The target is tumor necrosis factor receptor superfamily member 6-like, from Cyprinodon variegatus.

Target sequence: MIRVTHCSPSPCVPIHVFTVGFVLVGSGSTCRPREYTTRDGQCCPMCQEGKVVGKDCTAGSGTRCIPCETGTYMNKPNGLNSCFSCSSCDSGSGLSIKQNCTSKSDTVCDVLHGYFCKSWTDSSGCSTAAKHSACKPGQRIKHPEGSSTSDVVCSNGSKRHRHTLRAPFLGLAAAIGLLLVKGV

Starting minibinder sequence: QPSSSKYSEDEYYIYQEILKDAKRYLRKQGNKEPFDKETIREYLKEGILDKYFSPQQLEFLRSFLQ

Predicted starting complex, target first:
Amino acid sequence: MIRVTHCSPSPCVPIHVFTVGFVLVGSGSTCRPREYTTRDGQCCPMCQEGKVVGKDCTAGSGTRCIPCETGTYMNKPNGLNSCFSCSSCDSGSGLSIKQNCTSKSDTVCDVLHGYFCKSWTDSSGCSTAAKHSACKPGQRIKHPEGSSTSDVVCSNGSKRHRHTLRAPFLGLAAAIGLLLVKGV
Amino acid sequence: QPSSSKYSEDEYYIYQEILKDAKRYLRKQGNKEPFDKETIREYLKEGILDKYFSPQQLEFLRSFLQ
């Protein structure tokens, strides 16, 4: 019996021949990890990142893998015959390019200043962003400003009319200790 | 999360990448979030994704979304 070739350190699960007791279809895969099933039911070695299947394996040769074309990528071992399209980072939606697409990895988007990321993906960074909120009249941004991962938080602070921050009242607040001393 | 009894870890990660690409494509076509599983399933039935994805990628989506 000739197995699908290049089974790695462990024996391949045989899926040919009507040998009694070889039940190859279970709750797992008939193929080993890092193998894919062809339409004819054969197990073939997967292609590595940056490549996809050009030609399925045969009894005498392993899988023929071809590199992803420009503008496409493949970031996982696979048995696919086409690569994924590279993402773009839409600046009108608050995204910017952090890393360009390569044959092995998608474009990674980051967030433009004034926006925060609403959702992330492991392979592409930020996928959607939103503008930082504008505070209502009479409110101001709390002291941690909005960041690339968080919105601003607004508080009811009148910067210009809140006398608790003016020197006279702050002086009186600081001088409350002085006033206590003043009761000398 | 996929049913662990039905799919390998490698297949699940490939599905996640295909799903990400599907959502991106649908968004570019002017469709609005959210792209939940039921919505993607309906787009598959309507054939909207057929022009963009290979038959193999469509099969992955169908299998994981059922």

All structures and outcomes described here are computed predictions that have not been checked by measurement.

## Round 1: K6R+E17Q

Under K6R+E17Q, the interface was predicted to become weaker. The changes kept a positive charge in the binder's first helix and removed a negative one from its second. Neither the start nor the variant could be placed reliably on the target, so contacts could not explain the result. The starting design remained the baseline.

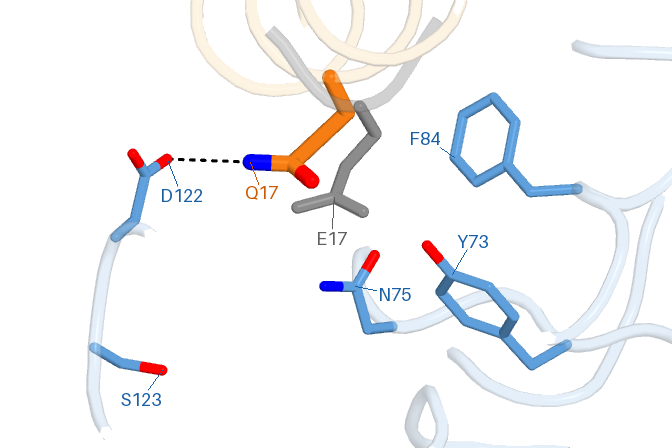
E17Q, with the old side chain in gray, the new one in orange, and target residues Tyr73, Asn75, Phe84, Asp122 and Ser123 in blue. Dashes in these pictures mark polar contacts in a single prediction; the text follows the consensus of the predictions, so the two can differ.

## Round 2: Y13L+R41K

Y13L+R41K was expected to improve binding, and became the baseline. The binder now took up a credible position, with Leu13 in helix 2 resting against target Lys76, whose long hydrocarbon stem can suit a leucine. Lys41 in helix 3 made no lasting contact. Although only Leu13 touched the target, neither change was tested alone, so the gain belonged to the pair.

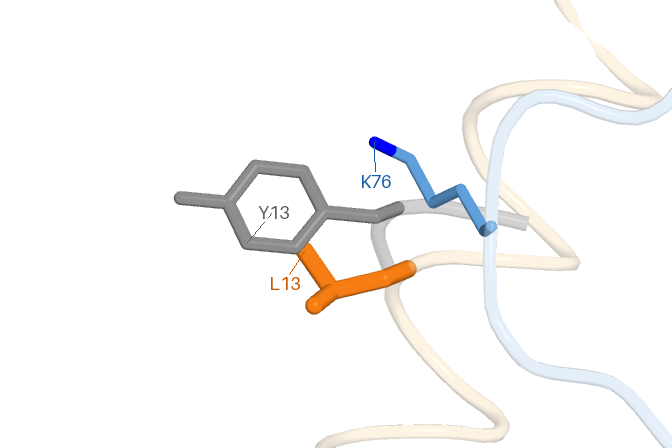
Y13L beside target Lys76.

## Round 3: Y15F+Q57M

Y15F+Q57M was predicted to make the binder far less potent at binding than the baseline, and was dropped. Beforehand, binder Tyr15 in helix 2 had no stable target contact, while Gln57 in helix 5 grazed target Leu80, Ser82, Cys83 and Phe84. Afterward, the binder had no dependable placement. This round alone could not show which change was responsible.

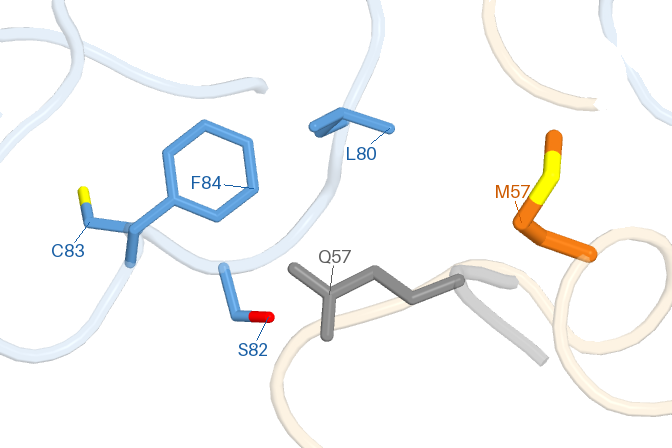
Q57M, with the variant laid onto the earlier design's pose, near target Leu80, Ser82, Cys83 and Phe84.

## Round 4: Y15F

Under Y15F alone, the modelled interface became far weaker, and the baseline stood. Removing one hydroxyl group was enough to leave the binder's placement uncertain, although Tyr15 had no consistent partner on the target. The hydroxyl may have supported the binder's own fold, but the interface contacts gave no explanation.

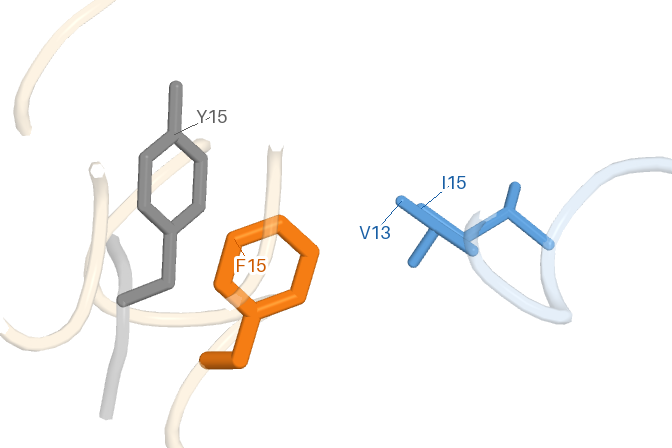
Y15F with target Val13 and Ile15.

## Round 5: I48K+Q57M

I48K+Q57M was expected to improve binding greatly, and both changes entered the baseline. Position 48 in helix 4 had no persistent contact before or after. Where Gln57 had only brushed the surface, Met57 packed against target Phe84, a natural pairing of a flexible, nonpolar side chain with an aromatic ring. Elsewhere, binder Asp10 gained a salt bridge to target Arg34, and binder Asp21 settled against target Phe84. Better packing by methionine was a plausible cause, though a contribution from Lys48 could not be excluded.

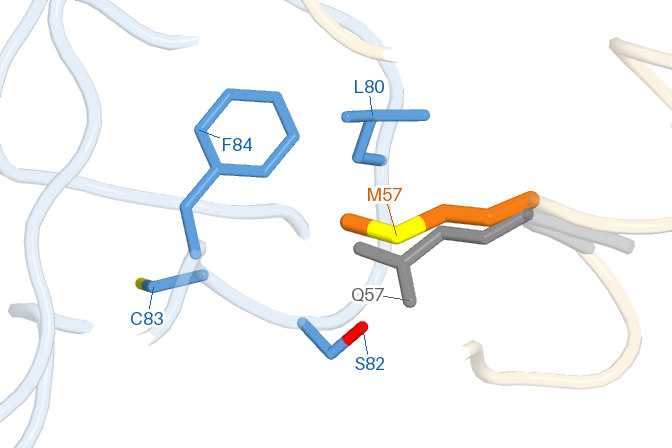
Q57M among target Leu80, Ser82, Cys83 and Phe84.

## Round 6: D21N

D21N was predicted to render the binder more potent at binding, and was carried forward. In helix 2, Asn21 kept the packing against target Phe84 and added a hydrogen bond to target Tyr73. Binder Ser54 also gained a hydrogen bond to target Asn81. Asparagine is about the size of aspartate but uncharged, so it probably cost less to shield from water beside these aromatic rings.

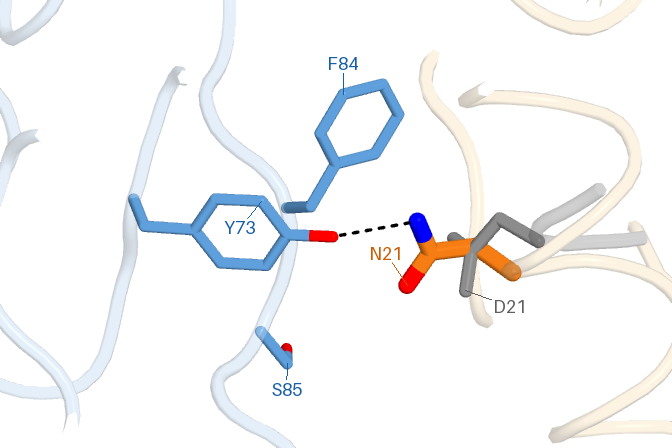
D21N near target Tyr73, Phe84 and Ser85.

## Round 7: F35Y+L49F

Under F35Y+L49F, the computed interface became neither appreciably stronger nor weaker, and the pair was not kept. Neither loop position 35 nor position 49 in helix 4 engaged the target steadily, yet the binder shifted. Its Arg24 gained a salt bridge to target Asp106 and its Arg27 met target Thr128, while its Ser54 hydrogen bond and Gln56 packing with target Asn81 were lost. These gains and losses may have cancelled.

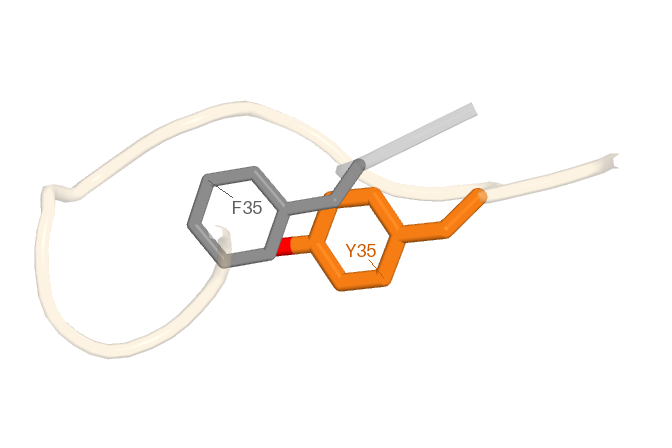
F35Y, with no target residue close enough to draw.

## Round 8: N21W+Q56Y

N21W+Q56Y was expected to weaken binding greatly, and was discarded. Binder Trp21 retained the hydrogen bond to target Tyr73 and packed more broadly, against Tyr73, Phe84 and Ser85. In helix 5, Gln56 had hydrogen bonded to the backbone of target Gly79 and Asn81, whereas Tyr56 only lay against target Leu80. Helix 2 reached target Thr121 and Ser123, but lost Asp10's packing against target Arg34 and Arg24's bond to the backbone of target Ser85. The added packing apparently could not repay the lost backbone bonds.

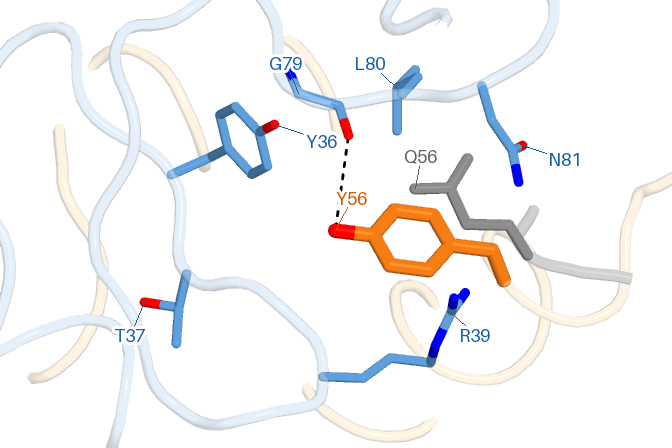
Q56Y with target Tyr36, Thr37, Arg39, Gly79, Leu80 and Asn81.

## Round 9: M57F

M57F was predicted to leave the binder far less potent at binding, so methionine stayed. Met57 had nestled against target Leu80, Ser82 and Phe84, but with phenylalanine no reliable arrangement of the complex emerged. Both residues are hydrophobic, which suggested that shape mattered: methionine can bend into a space that a rigid ring may not fit.

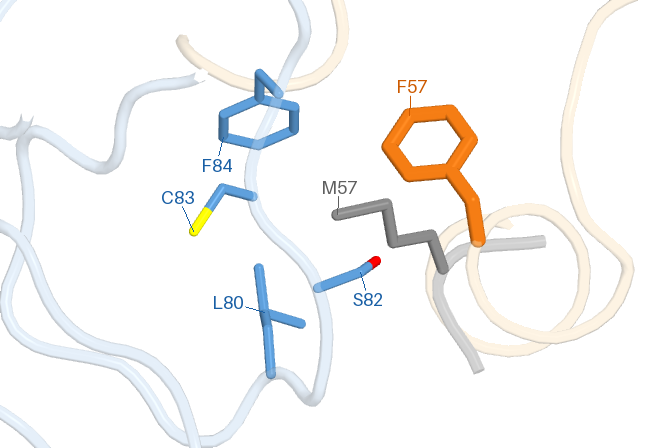
M57F, with the variant laid onto the earlier design's pose, beside target Leu80, Ser82, Cys83 and Phe84.

## Round 10: N21W

Under N21W alone, the predicted interface became weaker, and Asn21 was retained. The tryptophan still bonded to target Tyr73 and spread along target Phe84 through Ser87. The binder shifted, however, gaining contacts with target Thr121 and Ser123 while losing packing at target Arg34 and hydrogen bonds to target Ser85 and Asn81. The bulky ring may have levered helix 2 out of place. Since the loss was smaller than in round 8, Q56Y had probably added harm there.

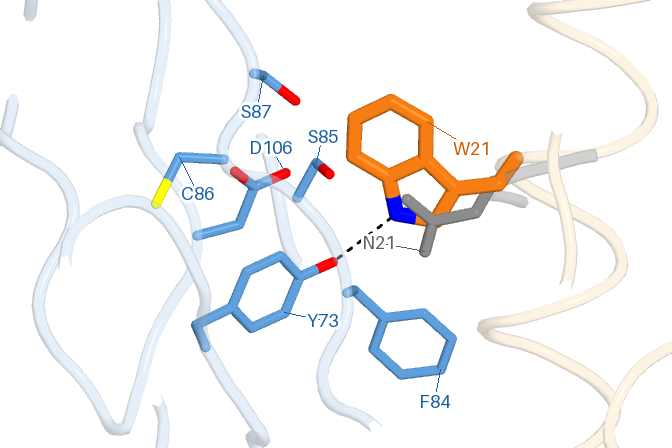
N21W with target Tyr73, Phe84, Ser85, Cys86, Ser87 and Asp106.

## Round 11: F35Y+K37E

F35Y+K37E was expected to leave binding about as it was, and the baseline did not change. Neither the loop residue nor position 37 in helix 3 had a regular target contact in either form, which may explain why even a charge reversal was tolerated. The hydrogen bond from binder Ser54 to target Asn81 disappeared at no evident cost.

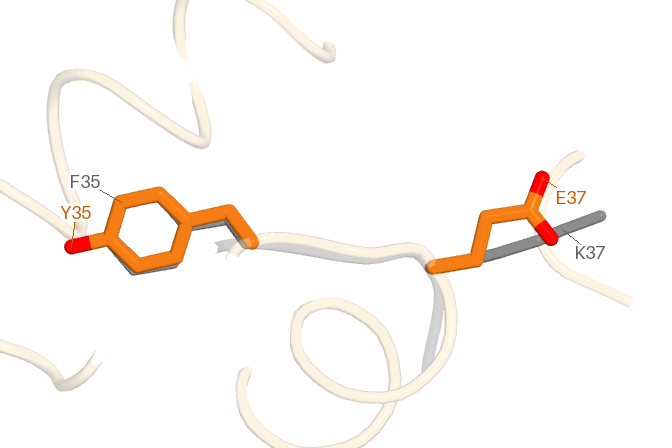
F35Y+K37E, with no target residue near enough to show.

## Round 12: N21Y+Q56S

N21Y+Q56S was modelled as making the binder less potent at binding, and was set aside. Binder Tyr21 stayed against target Phe84 but hydrogen bonded to target Ser85 instead of Tyr73. The shorter Ser56 still reached target Leu80 and Asn81, but lost the backbone bond to target Gly79. Either change could have hurt, and a salt bridge from binder Arg24 to target Asp106 did not compensate.

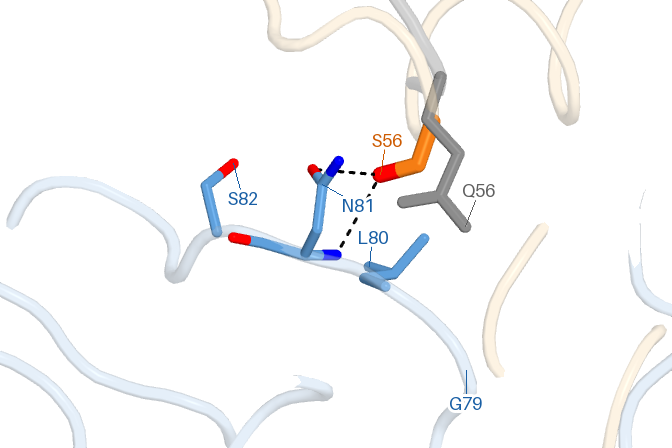
Q56S beside target Gly79, Leu80, Asn81 and Ser82.

## Round 13: K51D+F60M

Under K51D+F60M, the predicted strength of the interface stayed about the same, and neither change was adopted. Position 51 in helix 4 remained without a firm contact, while Met60 in helix 5 reached target Leu80, which Phe60 had not. The binder shifted, and its Arg24 again paired with target Asp106. The contacts did not explain why these additions brought no gain.

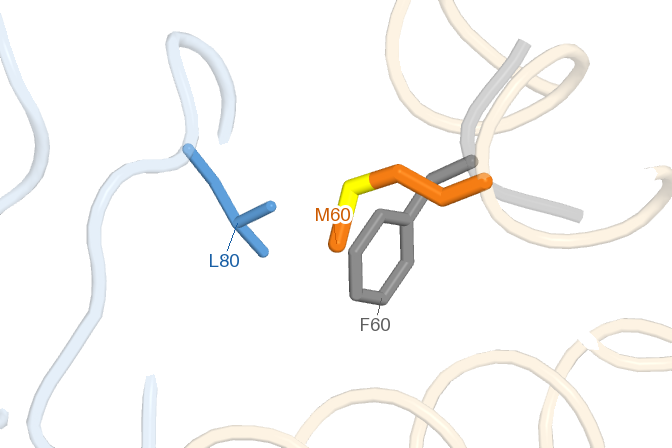
F60M next to target Leu80.

## Round 14: S5Y+I18Y

S5Y+I18Y was expected to weaken binding sharply, and was rejected. In helix 1, Tyr5 lost the faint contact that serine had made with target Thr30. In helix 2, Ile18 had rested on target Phe84, and Tyr18 reached target Leu80 as well. The binder moved, picking up target Thr121 and Ser123 and losing packing at target Arg34. The resemblance to round 10 suggested crowding beneath helix 2, though I18Y was not tested alone.

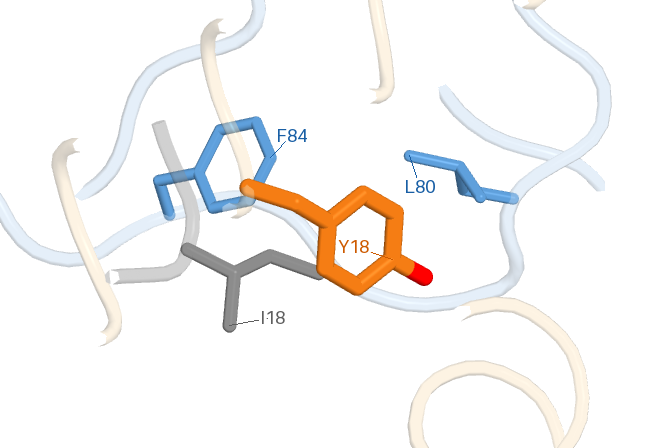
I18Y beside target Leu80 and Phe84.

## Round 15: I14L+N21Q

I14L+N21Q was predicted to make the binder less potent at binding, so the baseline held. Both helix 2 positions kept their partners: Leu14 packed against target Lys76, Asn78 and Leu80, and Gln21 bonded to target Tyr73 and lay against Phe84. The contacts therefore left the loss unexplained. A moved branch or a longer side chain may simply have fitted less well.

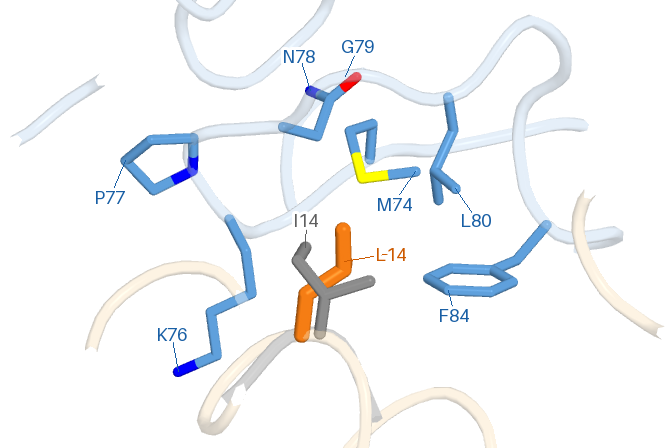
I14L among target residues including Lys76, Asn78, Leu80 and Phe84.

## Round 16: N21Y

Under N21Y alone, the modelled interface became weaker, and the change was dropped. Binder Tyr21 kept its packing against target Phe84 but traded the hydrogen bond to target Tyr73 for one to the backbone of Ser85. Binder Arg24 gained the salt bridge to target Asp106, while binder Ser54 released target Asn81. Tyrosine alone could thus account for a loss like that in round 12, leaving the effect of Q56S uncertain.

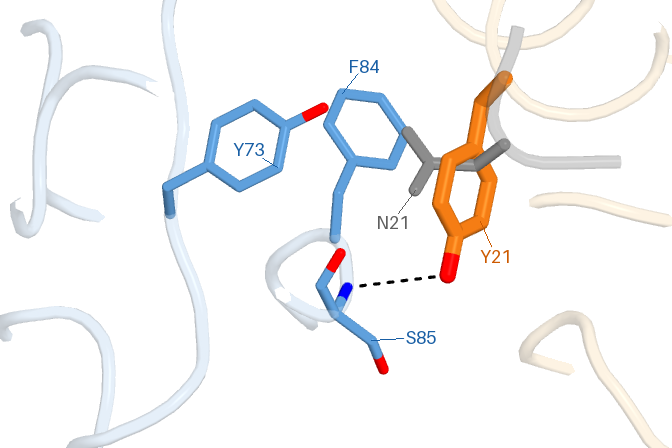
N21Y near target Tyr73, Phe84 and Ser85.

## Round 17: I18M+N21W

I18M+N21W was expected to weaken binding, and was not retained. Binder Met18 touched target Leu80 in addition to Phe84, and Trp21 kept the bond to target Tyr73 while packing against Tyr73, Phe84 and Ser87. The binder shifted, bonding through Lys20 to target Ser123 and Ser124 but losing its bonds to the backbone of target Arg34 and Ser85. A more flexible neighbor evidently did not rescue the tryptophan.

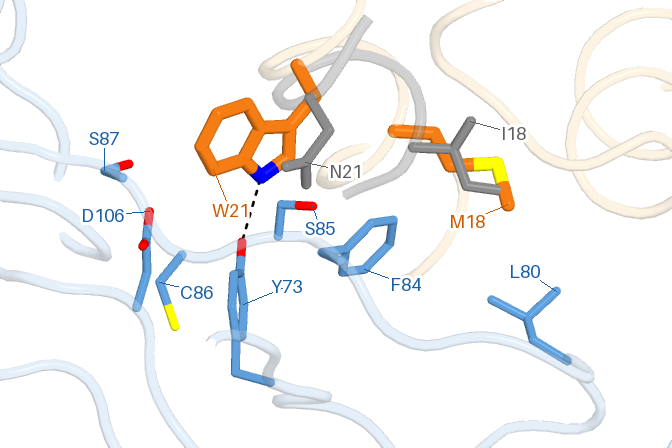
I18M+N21W with target residues including Tyr73, Leu80, Phe84 and Ser87.

## The final design and what the target wants

The best design was the baseline from round 6. It carried Y13L+D21N+R41K+I48K+Q57M, had a confidently modelled interface, and was predicted to bind far better than the start.

Final sequence: QPSSSKYSEDEYLIYQEILKNAKRYLRKQGNKEPFDKETIKEYLKEGKLDKYFSPQMLEFLRSFLQ

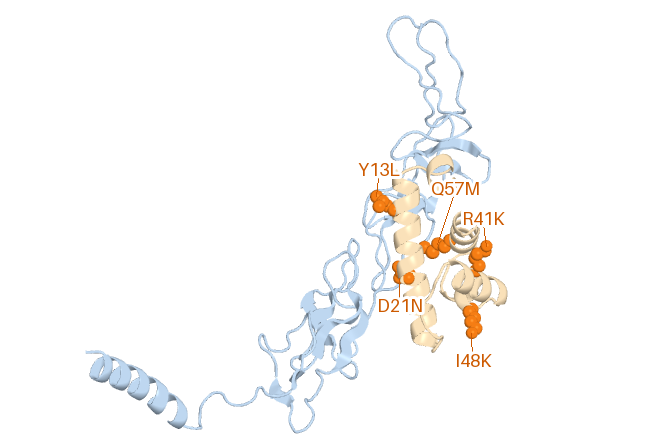
The final complex, with the target in pale blue, the binder in pale orange and the side chains that differ from the start as orange spheres.

The predictions favored a binder whose helices 2 and 5 covered target Leu80 and Phe84 with well-fitted nonpolar side chains. Binder Ile14 met Leu80, binder Ile18 and the loop residue Phe53 met Phe84, and the flexible Met57 spanned both. At binder position 21 they favored small, neutral asparagine. Its hydrogen bond to target Tyr73 seemed to be only part of the reason, since tryptophan kept that bond and still fared worse.

Polar side chains surrounded this center. Binder Asp10 bonded to the backbone of target Arg34, Glu17 to target Tyr73 and Asn75, Lys20 to target Tyr73 and Asp106, Arg24 to target Ser85 and Ser87, and Gln56 to the backbone of target Gly79 and Asn81.

The predictions argued against aromatic rings at binder positions 21 and 57, less certainly at 18 and 56, and against removing the hydroxyl of binder Tyr15. Variants that added a salt bridge from binder Arg24 to target Asp106, or reached toward target Ser123, never improved on the baseline. Overall, the predictions favored keeping side chains near target Phe84 compact or flexible and preserving the surrounding hydrogen bonds to the target's backbone.